Mutating a 93-residue minibinder against an ATPase

Target ATPase sequence: MTKTIVAAPVRRSVTVKVEPARAFQAFVGNIGRWWPKSHAIGGKPLAEAVLEPRVGGRWYEVSEDGSTCDWGKVLAYEPPGRLVLAWQIDADWKFDPDLITEVEVKFIPDGAGTRVELEHRNIERFGAKAAAMAEMIGSDAGGWLMILALYAQDADAA

Starting binder sequence: SREELVRRVVREMNRLIEDLAAAGVDKEEVVDAMGPPSPPATDRFVEAVYEAAGGDMSAEAVRELRRRYIELINRIDGEVFERVKARLKELAR

The predicted pose of the binder on its target:
Amino acid sequence: MTKTIVAAPVRRSVTVKVEPARAFQAFVGNIGRWWPKSHAIGGKPLAEAVLEPRVGGRWYEVSEDGSTCDWGKVLAYEPPGRLVLAWQIDADWKFDPDLITEVEVKFIPDGAGTRVELEHRNIERFGAKAAAMAEMIGSDAGGWLMILALYAQDADAA
Amino acid sequence: SREELVRRVVREMNRLIEDLAAAGVDKEEVVDAMGPPSPPATDRFVEAVYEAAGGDMSAEAVRELRRRYIELINRIDGEVFERVKARLKELAR
């Protein structure tokens, strides 16, 4: 088989009431506060999500028992307008250091607030489960739209 | 309060369980399949319910089950989850 299948990226957006610098800081600095508890990738109760604010920084979770599960790393860190993360969790919810899918988050001025645009690409790299993964990460009930809604609530409450 | 949250989630989750029971799925199997909030646990729950239904669920029904379950379990932590599951076990007997 020599055919290359490129899956469509998943794109979601939300608007927040704060300026781009604050929206960026809320995304990166407060992720441990707004990340959904139902999304503990390691399968143990989530204590917090962590995002280290620099290129090469880790993106991971800490369980209530103190153990950690890596999700990926920071590929681009350009406050106040742009963040790119590697999501390295496969379709079986296992960390794979050789898997790179990219999550780009842009923070675009929108009046006094910010339009936050998220694009998750390289979906074909999930392999045979790529279509199921795209449906799940694009889902209103558990995908990026739900996650961004929680972020926006947190950012706007500040 | 956390107590009010537990009561609310128990009520709503029990409603889901009763809907599944009306469709012929054993309530104790549904409760037993619940795990702490996480994507892997959600996948196992949906698969277990699908199997308990004898594989007789459309793709749309499976997606709806996942949606309803996630919305119920989404903001609870491990302590609230354990209290919810314990109460649901009592109700399923």

The site combines target loops (Pro36 to Pro45, Glu64, Trp93 and Asp140 to Gly142) with helical residues, including Glu135, Met136, Met146 and Leu150. The starting binder meets the first loop and Trp93 with helix 3 and the loop before it, while its helix 4 runs from target Glu135 toward Leu150. All structures and binding effects described here are computed predictions, and none has been measured.

1. The first mutation is p.Arg67Lys, in binder helix 4, where the arginine rests against target Ala141. Predicted affinity improves, and the mutation is carried forward. The lysine keeps that contact and adds a salt bridge to target Asp140, while binder Ile70 also reaches Ala141. Both side chains are positive, so the shorter lysine probably just places its charge better.

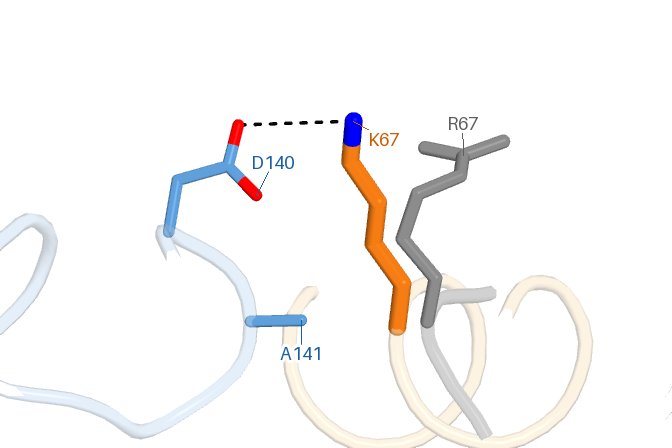
The p.Arg67Lys mutation, with the old side chain in gray, the new one in orange, and target Asp140 and Ala141 in blue. Each close-up shows one of several predicted models, with close polar atoms joined by dashes; a bond that most other predictions lack is treated as absent in the text.

2. Next door, p.Arg66Met replaces an arginine that lies against target Met136. This variant shows a large loss in predicted affinity and is dropped. It cannot be placed reliably on the target, so there are no new contacts to inspect. Pairing two methionines looks reasonable, but the arginine apparently supplies something that a hydrophobic chain does not.

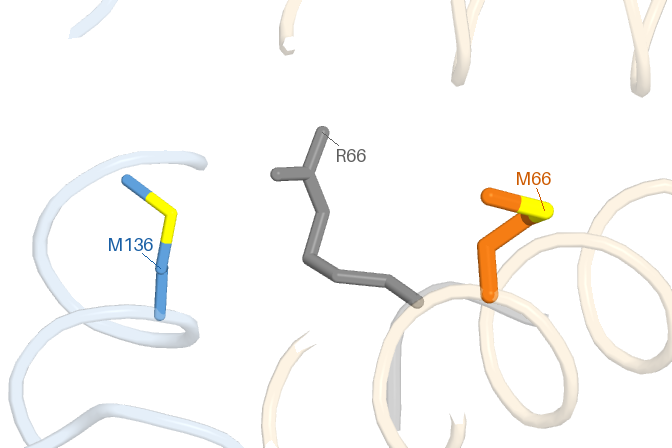
The p.Arg66Met variant laid onto the earlier design's pose, beside target Met136.

3. In p.Ser38Asn/p.Asp43Val, the binder's loop serine touches target Ala40 and Gly43 and shares a backbone hydrogen bond with the target's own Ser38. The aspartate, in helix 3, hydrogen bonds to target Trp93. The modelled interaction is greatly weakened, and neither mutation is kept. No dependable complex emerges. Valine cannot make the side-chain hydrogen bond and asparagine may crowd the loop, but their effects cannot be separated.

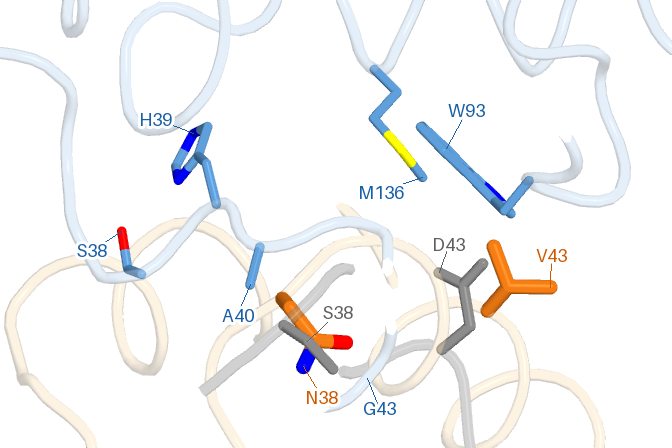
The p.Ser38Asn/p.Asp43Val mutations, with target Ser38, Ala40, Gly43 and Trp93.

4. Variant p.Ile70Tyr/p.Gly78Arg changes a helix 4 isoleucine that contacts target Ala141, Gly142 and Met146, and a helix 5 glycine whose backbone hydrogen bonds to target Glu64. Binding is expected to be sharply reduced, so the pair is discarded. How this variant would sit is uncertain. Both replacements add considerable bulk, and either could obstruct a close approach.

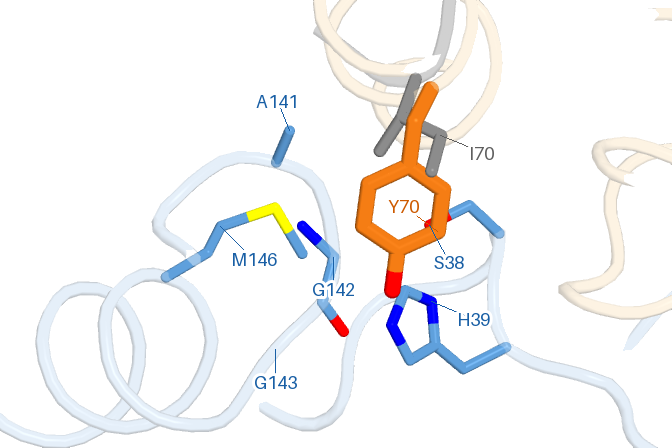
The p.Ile70Tyr mutation laid onto the earlier design's pose, near target Ala141, Gly142 and Met146.

5. With p.Pro39Thr/p.Asn74Glu, the binder exchanges a helix 3 proline that touches target His39, Ala40, Ile41 and Trp93. It also exchanges a helix 4 asparagine that touches target Met146 and makes backbone hydrogen bonds with target Lys37 and Ser38. Predicted binding strongly favors the best design so far, which stays. The variant has no trustworthy bound arrangement. Polar or charged groups may suit these partly hydrophobic surroundings poorly, though neither mutation can be blamed individually.

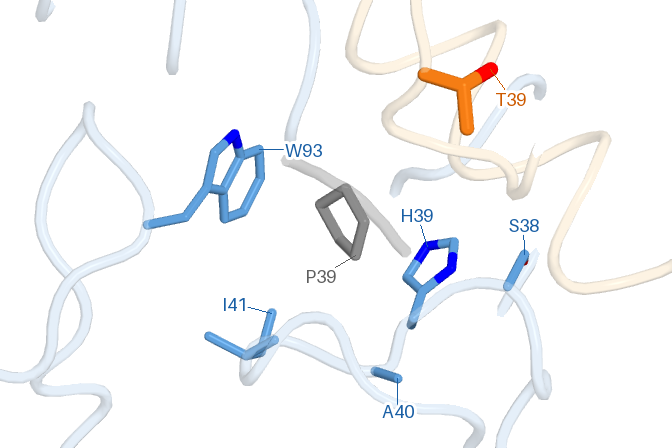
The p.Pro39Thr mutation laid onto the earlier design's pose, with target His39, Ala40, Ile41 and Trp93.

6. The single mutation p.Pro39Met replaces that same proline beside target His39, Ala40, Ile41 and Trp93. Computed affinity improves greatly, making this the best design so far. Methionine keeps contact with target His39, Ile41 and Trp93, and its backbone hydrogen bonds to the backbones of target Ser38 and Ala40. Binder Ser38 gives up its backbone bond, and binder Ile70 loses target Ala141. Proline has no backbone NH to donate, so the likely benefit is a freed donor combined with a flexible side chain that preserves the hydrophobic packing.

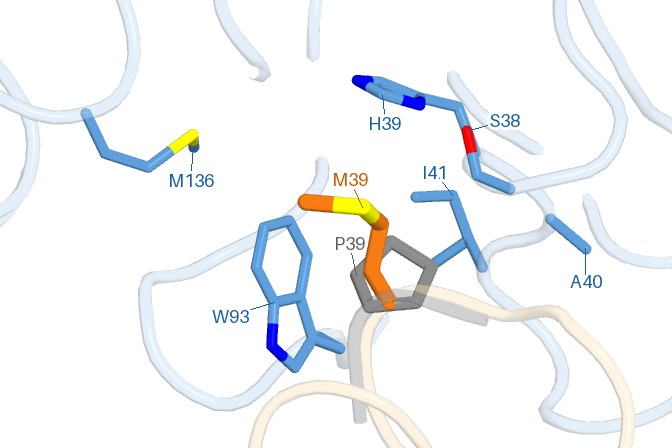
The p.Pro39Met mutation among target Ser38, His39, Ala40, Ile41 and Trp93.

7. Variant p.Ser38Ala removes the hydroxyl from the binder serine next to target Ala40 and Gly43. Predicted affinity is about the same, and serine is retained. Alanine makes the same contacts. Elsewhere, binder Pro40 reaches target Gly43 and binder Arg66 touches and hydrogen bonds to target Ala141, while binder Ile70 loses target Gly142. The hydroxyl seems dispensable, and small size may be what matters.

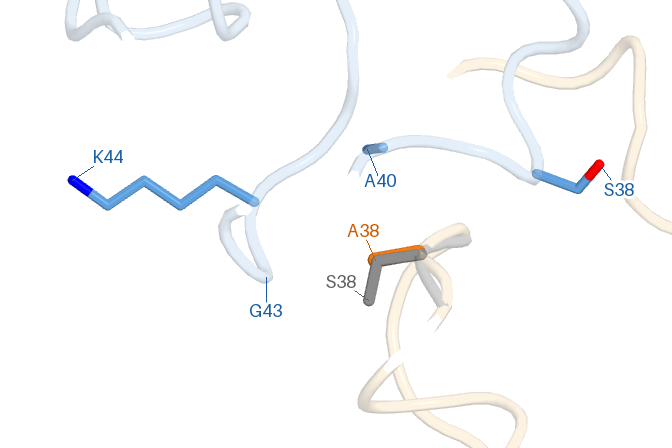
The p.Ser38Ala mutation beside target Ser38, Ala40, Gly43 and Lys44.

8. In p.Ile70Asp, the residue replaced is the isoleucine now lying against target Gly142 and Met146. The modelled interaction is much weaker, and isoleucine stays. Aspartate only grazes those residues and target Ser38, His39 and Ala141. A short, charged side chain probably sacrifices hydrophobic contact while being costly to remove from water.

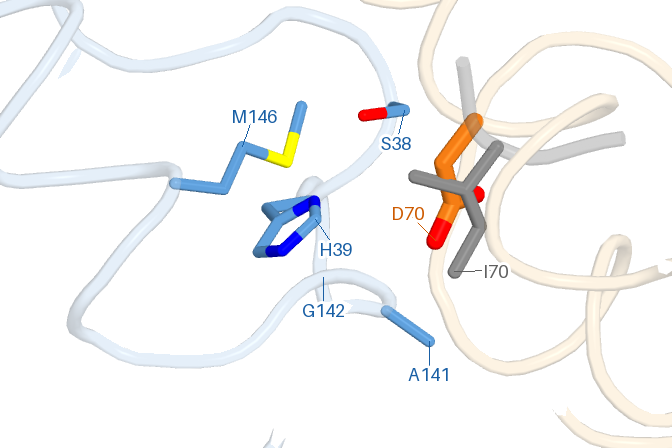
The p.Ile70Asp mutation, with target Ser38, His39, Ala141, Gly142 and Met146.

9. Variant p.Pro40His/p.Arg63Gly alters a helix 3 proline touching target Ile41 and Trp93, and a helix 4 arginine that forms a salt bridge with target Glu135. Binding is expected to be reduced, and the pair is not kept. Histidine still touches Trp93 and hydrogen bonds to the backbones of both Ile41 and Trp93. Glycine makes no lasting contact, however, and the bridge from binder Lys67 to target Asp140 also disappears. Lost charge pairing or a more flexible helix may outweigh the new bonds, although the histidine could also contribute.

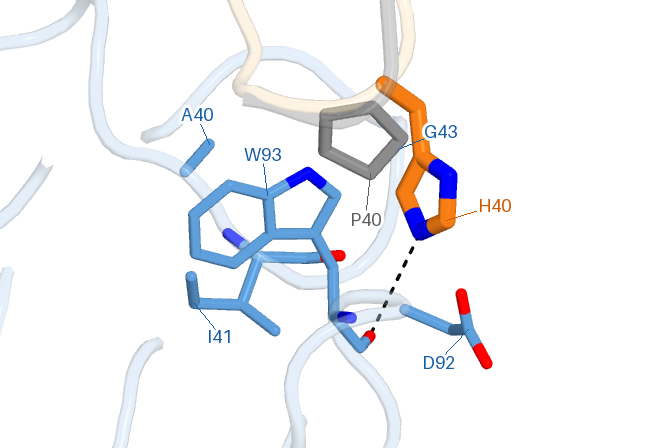
The p.Pro40His mutation near target Ile41, Asp92 and Trp93.

10. Both mutations in p.Glu71Tyr/p.Asn74Tyr fall in binder helix 4. The glutamate has no consistent target partner, while the asparagine touches target Met146 and shares a backbone hydrogen bond with target Lys37. Predicted binding favors the variant over the best design so far, and both are carried forward. Binder Tyr71 contacts target Met146 and hydrogen bonds to the backbone of target Asp140. Binder Tyr74 lies against target Pro36, Met146 and Leu150, with backbone bonds to target Lys37 and Ser38. Binder Ile70 trades target Gly142 for Ala141, and binder Arg75 loses a hydrogen bond to target Gln153. The rings probably cover the hydrophobic patch more fully, but their separate contributions are unknown.

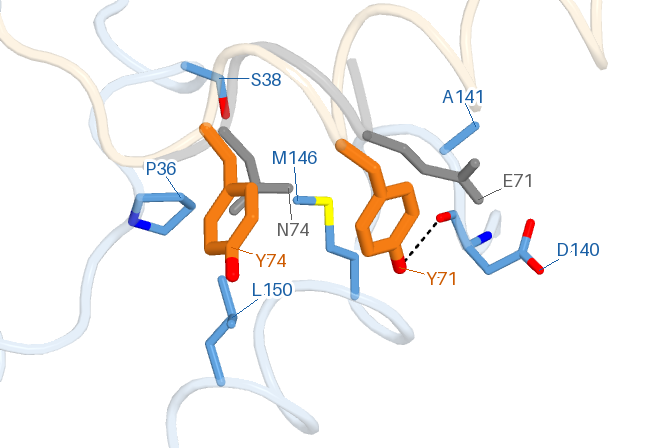
The p.Glu71Tyr/p.Asn74Tyr mutations, with target Pro36, Asp140, Met146 and Leu150.

11. Variant p.Ile76Trp enlarges a binder loop residue that only brushes target Lys37. Computed affinity is essentially unchanged, so isoleucine remains. Tryptophan makes the same marginal contact, suggesting that extra bulk finds little to engage here. Binder Ile70 switches back from target Ala141 to Gly142, and the binder loses its Arg63 salt bridge and Tyr71 hydrogen bond. The contacts do not explain why those losses have so little effect.

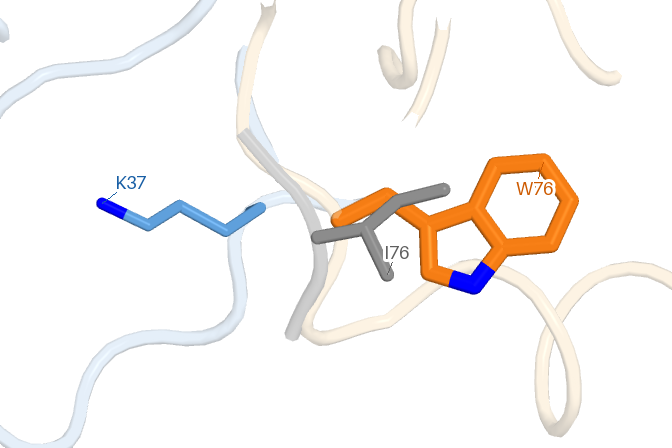
The p.Ile76Trp mutation beside target Lys37.

12. The mutation p.Ile70Val trims one carbon from the side chain touching target Ala141 and Met146. There is no appreciable change in predicted affinity, and the best design so far stands. Valine keeps Met146 and loses Ala141. A compact, branched hydrophobic residue appears sufficient here.

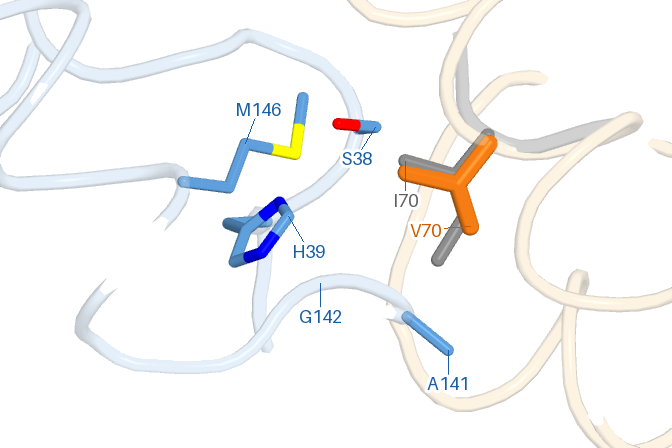
The p.Ile70Val mutation near target Ala141, Gly142 and Met146.

13. In p.Ser38Tyr, an aromatic residue replaces the binder serine adjoining target Ala40 and Gly43. The modelled interaction is severely weakened, and the variant is dropped. No reliable placement is found. Since alanine is tolerated, the simplest inference is that the two loops approach too closely to admit a ring.

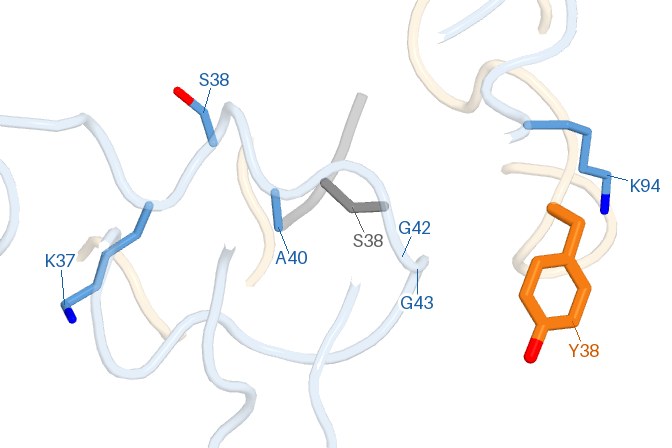
The p.Ser38Tyr variant laid onto the earlier design's pose, near target Ala40, Gly42 and Gly43.

14. Variant p.Pro37Tyr changes a binder loop proline with only glancing contacts to target Lys37, Ser38, Ala40 and Lys44. Binding is expected to be greatly reduced, and proline is retained. Tyrosine reaches target Pro45, but binder Pro36 loses its own contact there. Binder Ile70 also loses target Ala141, and binder Tyr74 loses its backbone bond to target Ser38. The proline may hold the loop in a shape that positions other residues.

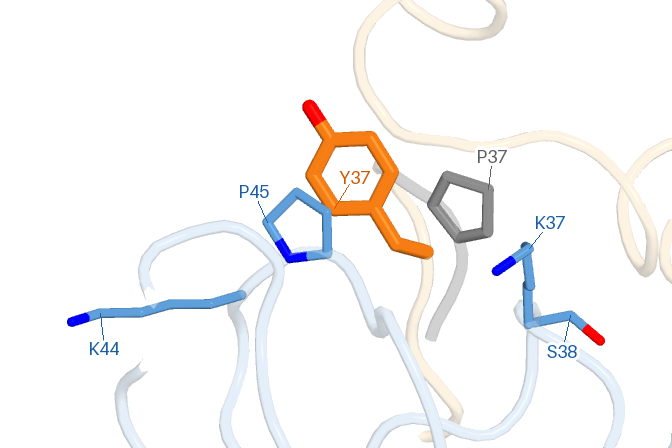
The p.Pro37Tyr mutation, with target Lys37, Ser38, Lys44 and Pro45.

15. The mutation p.Asp77Tyr replaces a binder loop aspartate that touches target Lys37 and sits near target Glu64, another negative charge. Predicted binding favors the best design so far, so aspartate stays. Tyrosine loses Lys37 and only skims Glu64. Contact with the positive lysine may be worth more than relief from the nearby repulsion.

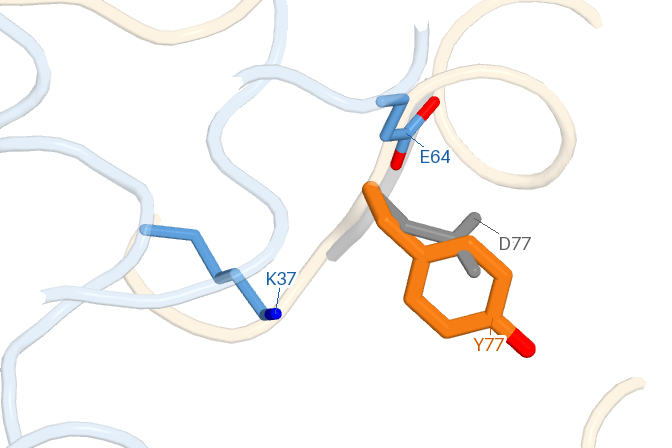
The p.Asp77Tyr mutation, with target Lys37 and Glu64.

16. Variant p.Arg15Glu/p.Arg66Met changes a helix 1 arginine with no persistent target contact, and the helix 4 arginine that now only brushes target Met136. Computed affinity falls steeply, and both mutations are discarded. The bound arrangement is unresolved. Because p.Arg66Met alone did similar harm in an earlier design, it could account for this result, leaving the effect of p.Arg15Glu unknown.

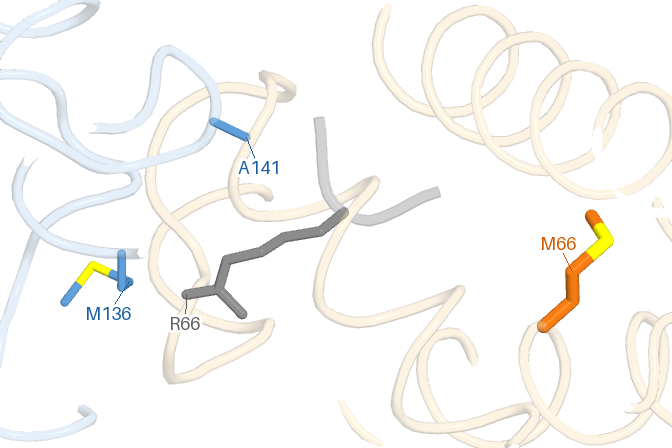
The p.Arg66Met mutation laid onto the earlier design's pose, with target Met136 and Ala141.

17. The mutation p.Arg66Lys keeps the positive charge at that same position, in light contact with target Met136. The variant shows a large loss in predicted affinity and is not adopted. It too lacks a reliable placement, so charge alone seems insufficient. Arginine's reach or guanidinium group may matter, but its sparse contacts do not explain such sensitivity.

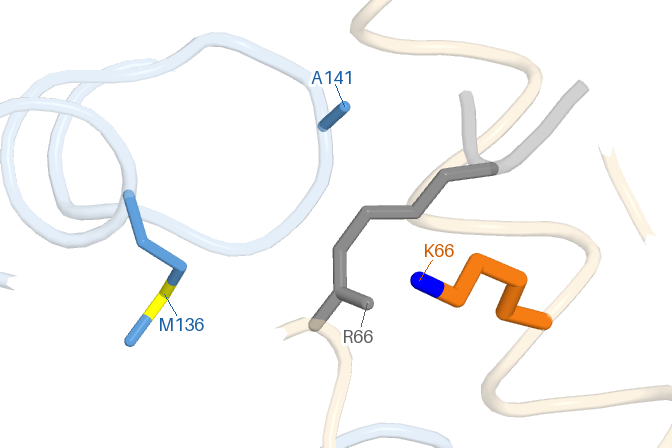
The p.Arg66Lys variant laid onto the earlier design's pose, with target Met136 and Ala141.

The best design overall carries p.Pro39Met/p.Arg67Lys/p.Glu71Tyr/p.Asn74Tyr. It is predicted to bind far better than the starting design, with a confidently modelled interface.

Its sequence: SREELVRRVVREMNRLIEDLAAAGVDKEEVVDAMGPPSMPATDRFVEAVYEAAGGDMSAEAVRELRKRYIYLIYRIDGEVFERVKARLKELAR

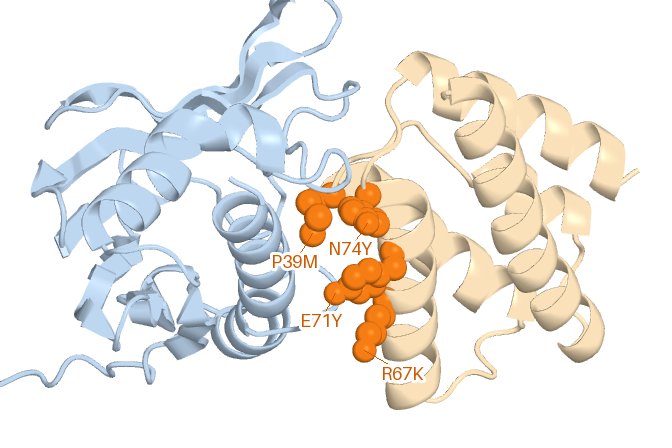
The whole final complex, with the target in pale blue, the binder in pale orange, and side chains that differ from the start as orange spheres.

Against this target, the predictions favor a binder that engages two neighboring surfaces. At the target's Ser38 to Ile41 loop and Trp93, they favor binder Met39, which offers both hydrophobic packing and backbone hydrogen bonding. Binder Pro40 and Asp43 support it, though each was changed only as part of a pair. Around target Met146 and Leu150, they favor isoleucine or valine at binder position 70 and tyrosines together at 71 and 74. Charged binder residues flank these contacts: Lys67 meets target Asp140, Arg63 meets target Glu135, and Asp77 meets target Lys37.

The predictions also favor keeping binder position 38 small, as serine or alanine, and avoiding aspartate at 70 or tyrosine at 77. Binder Pro37 and Arg66 are best left in place: they make little contact with the target, yet every replacement tried causes a large predicted loss in binding.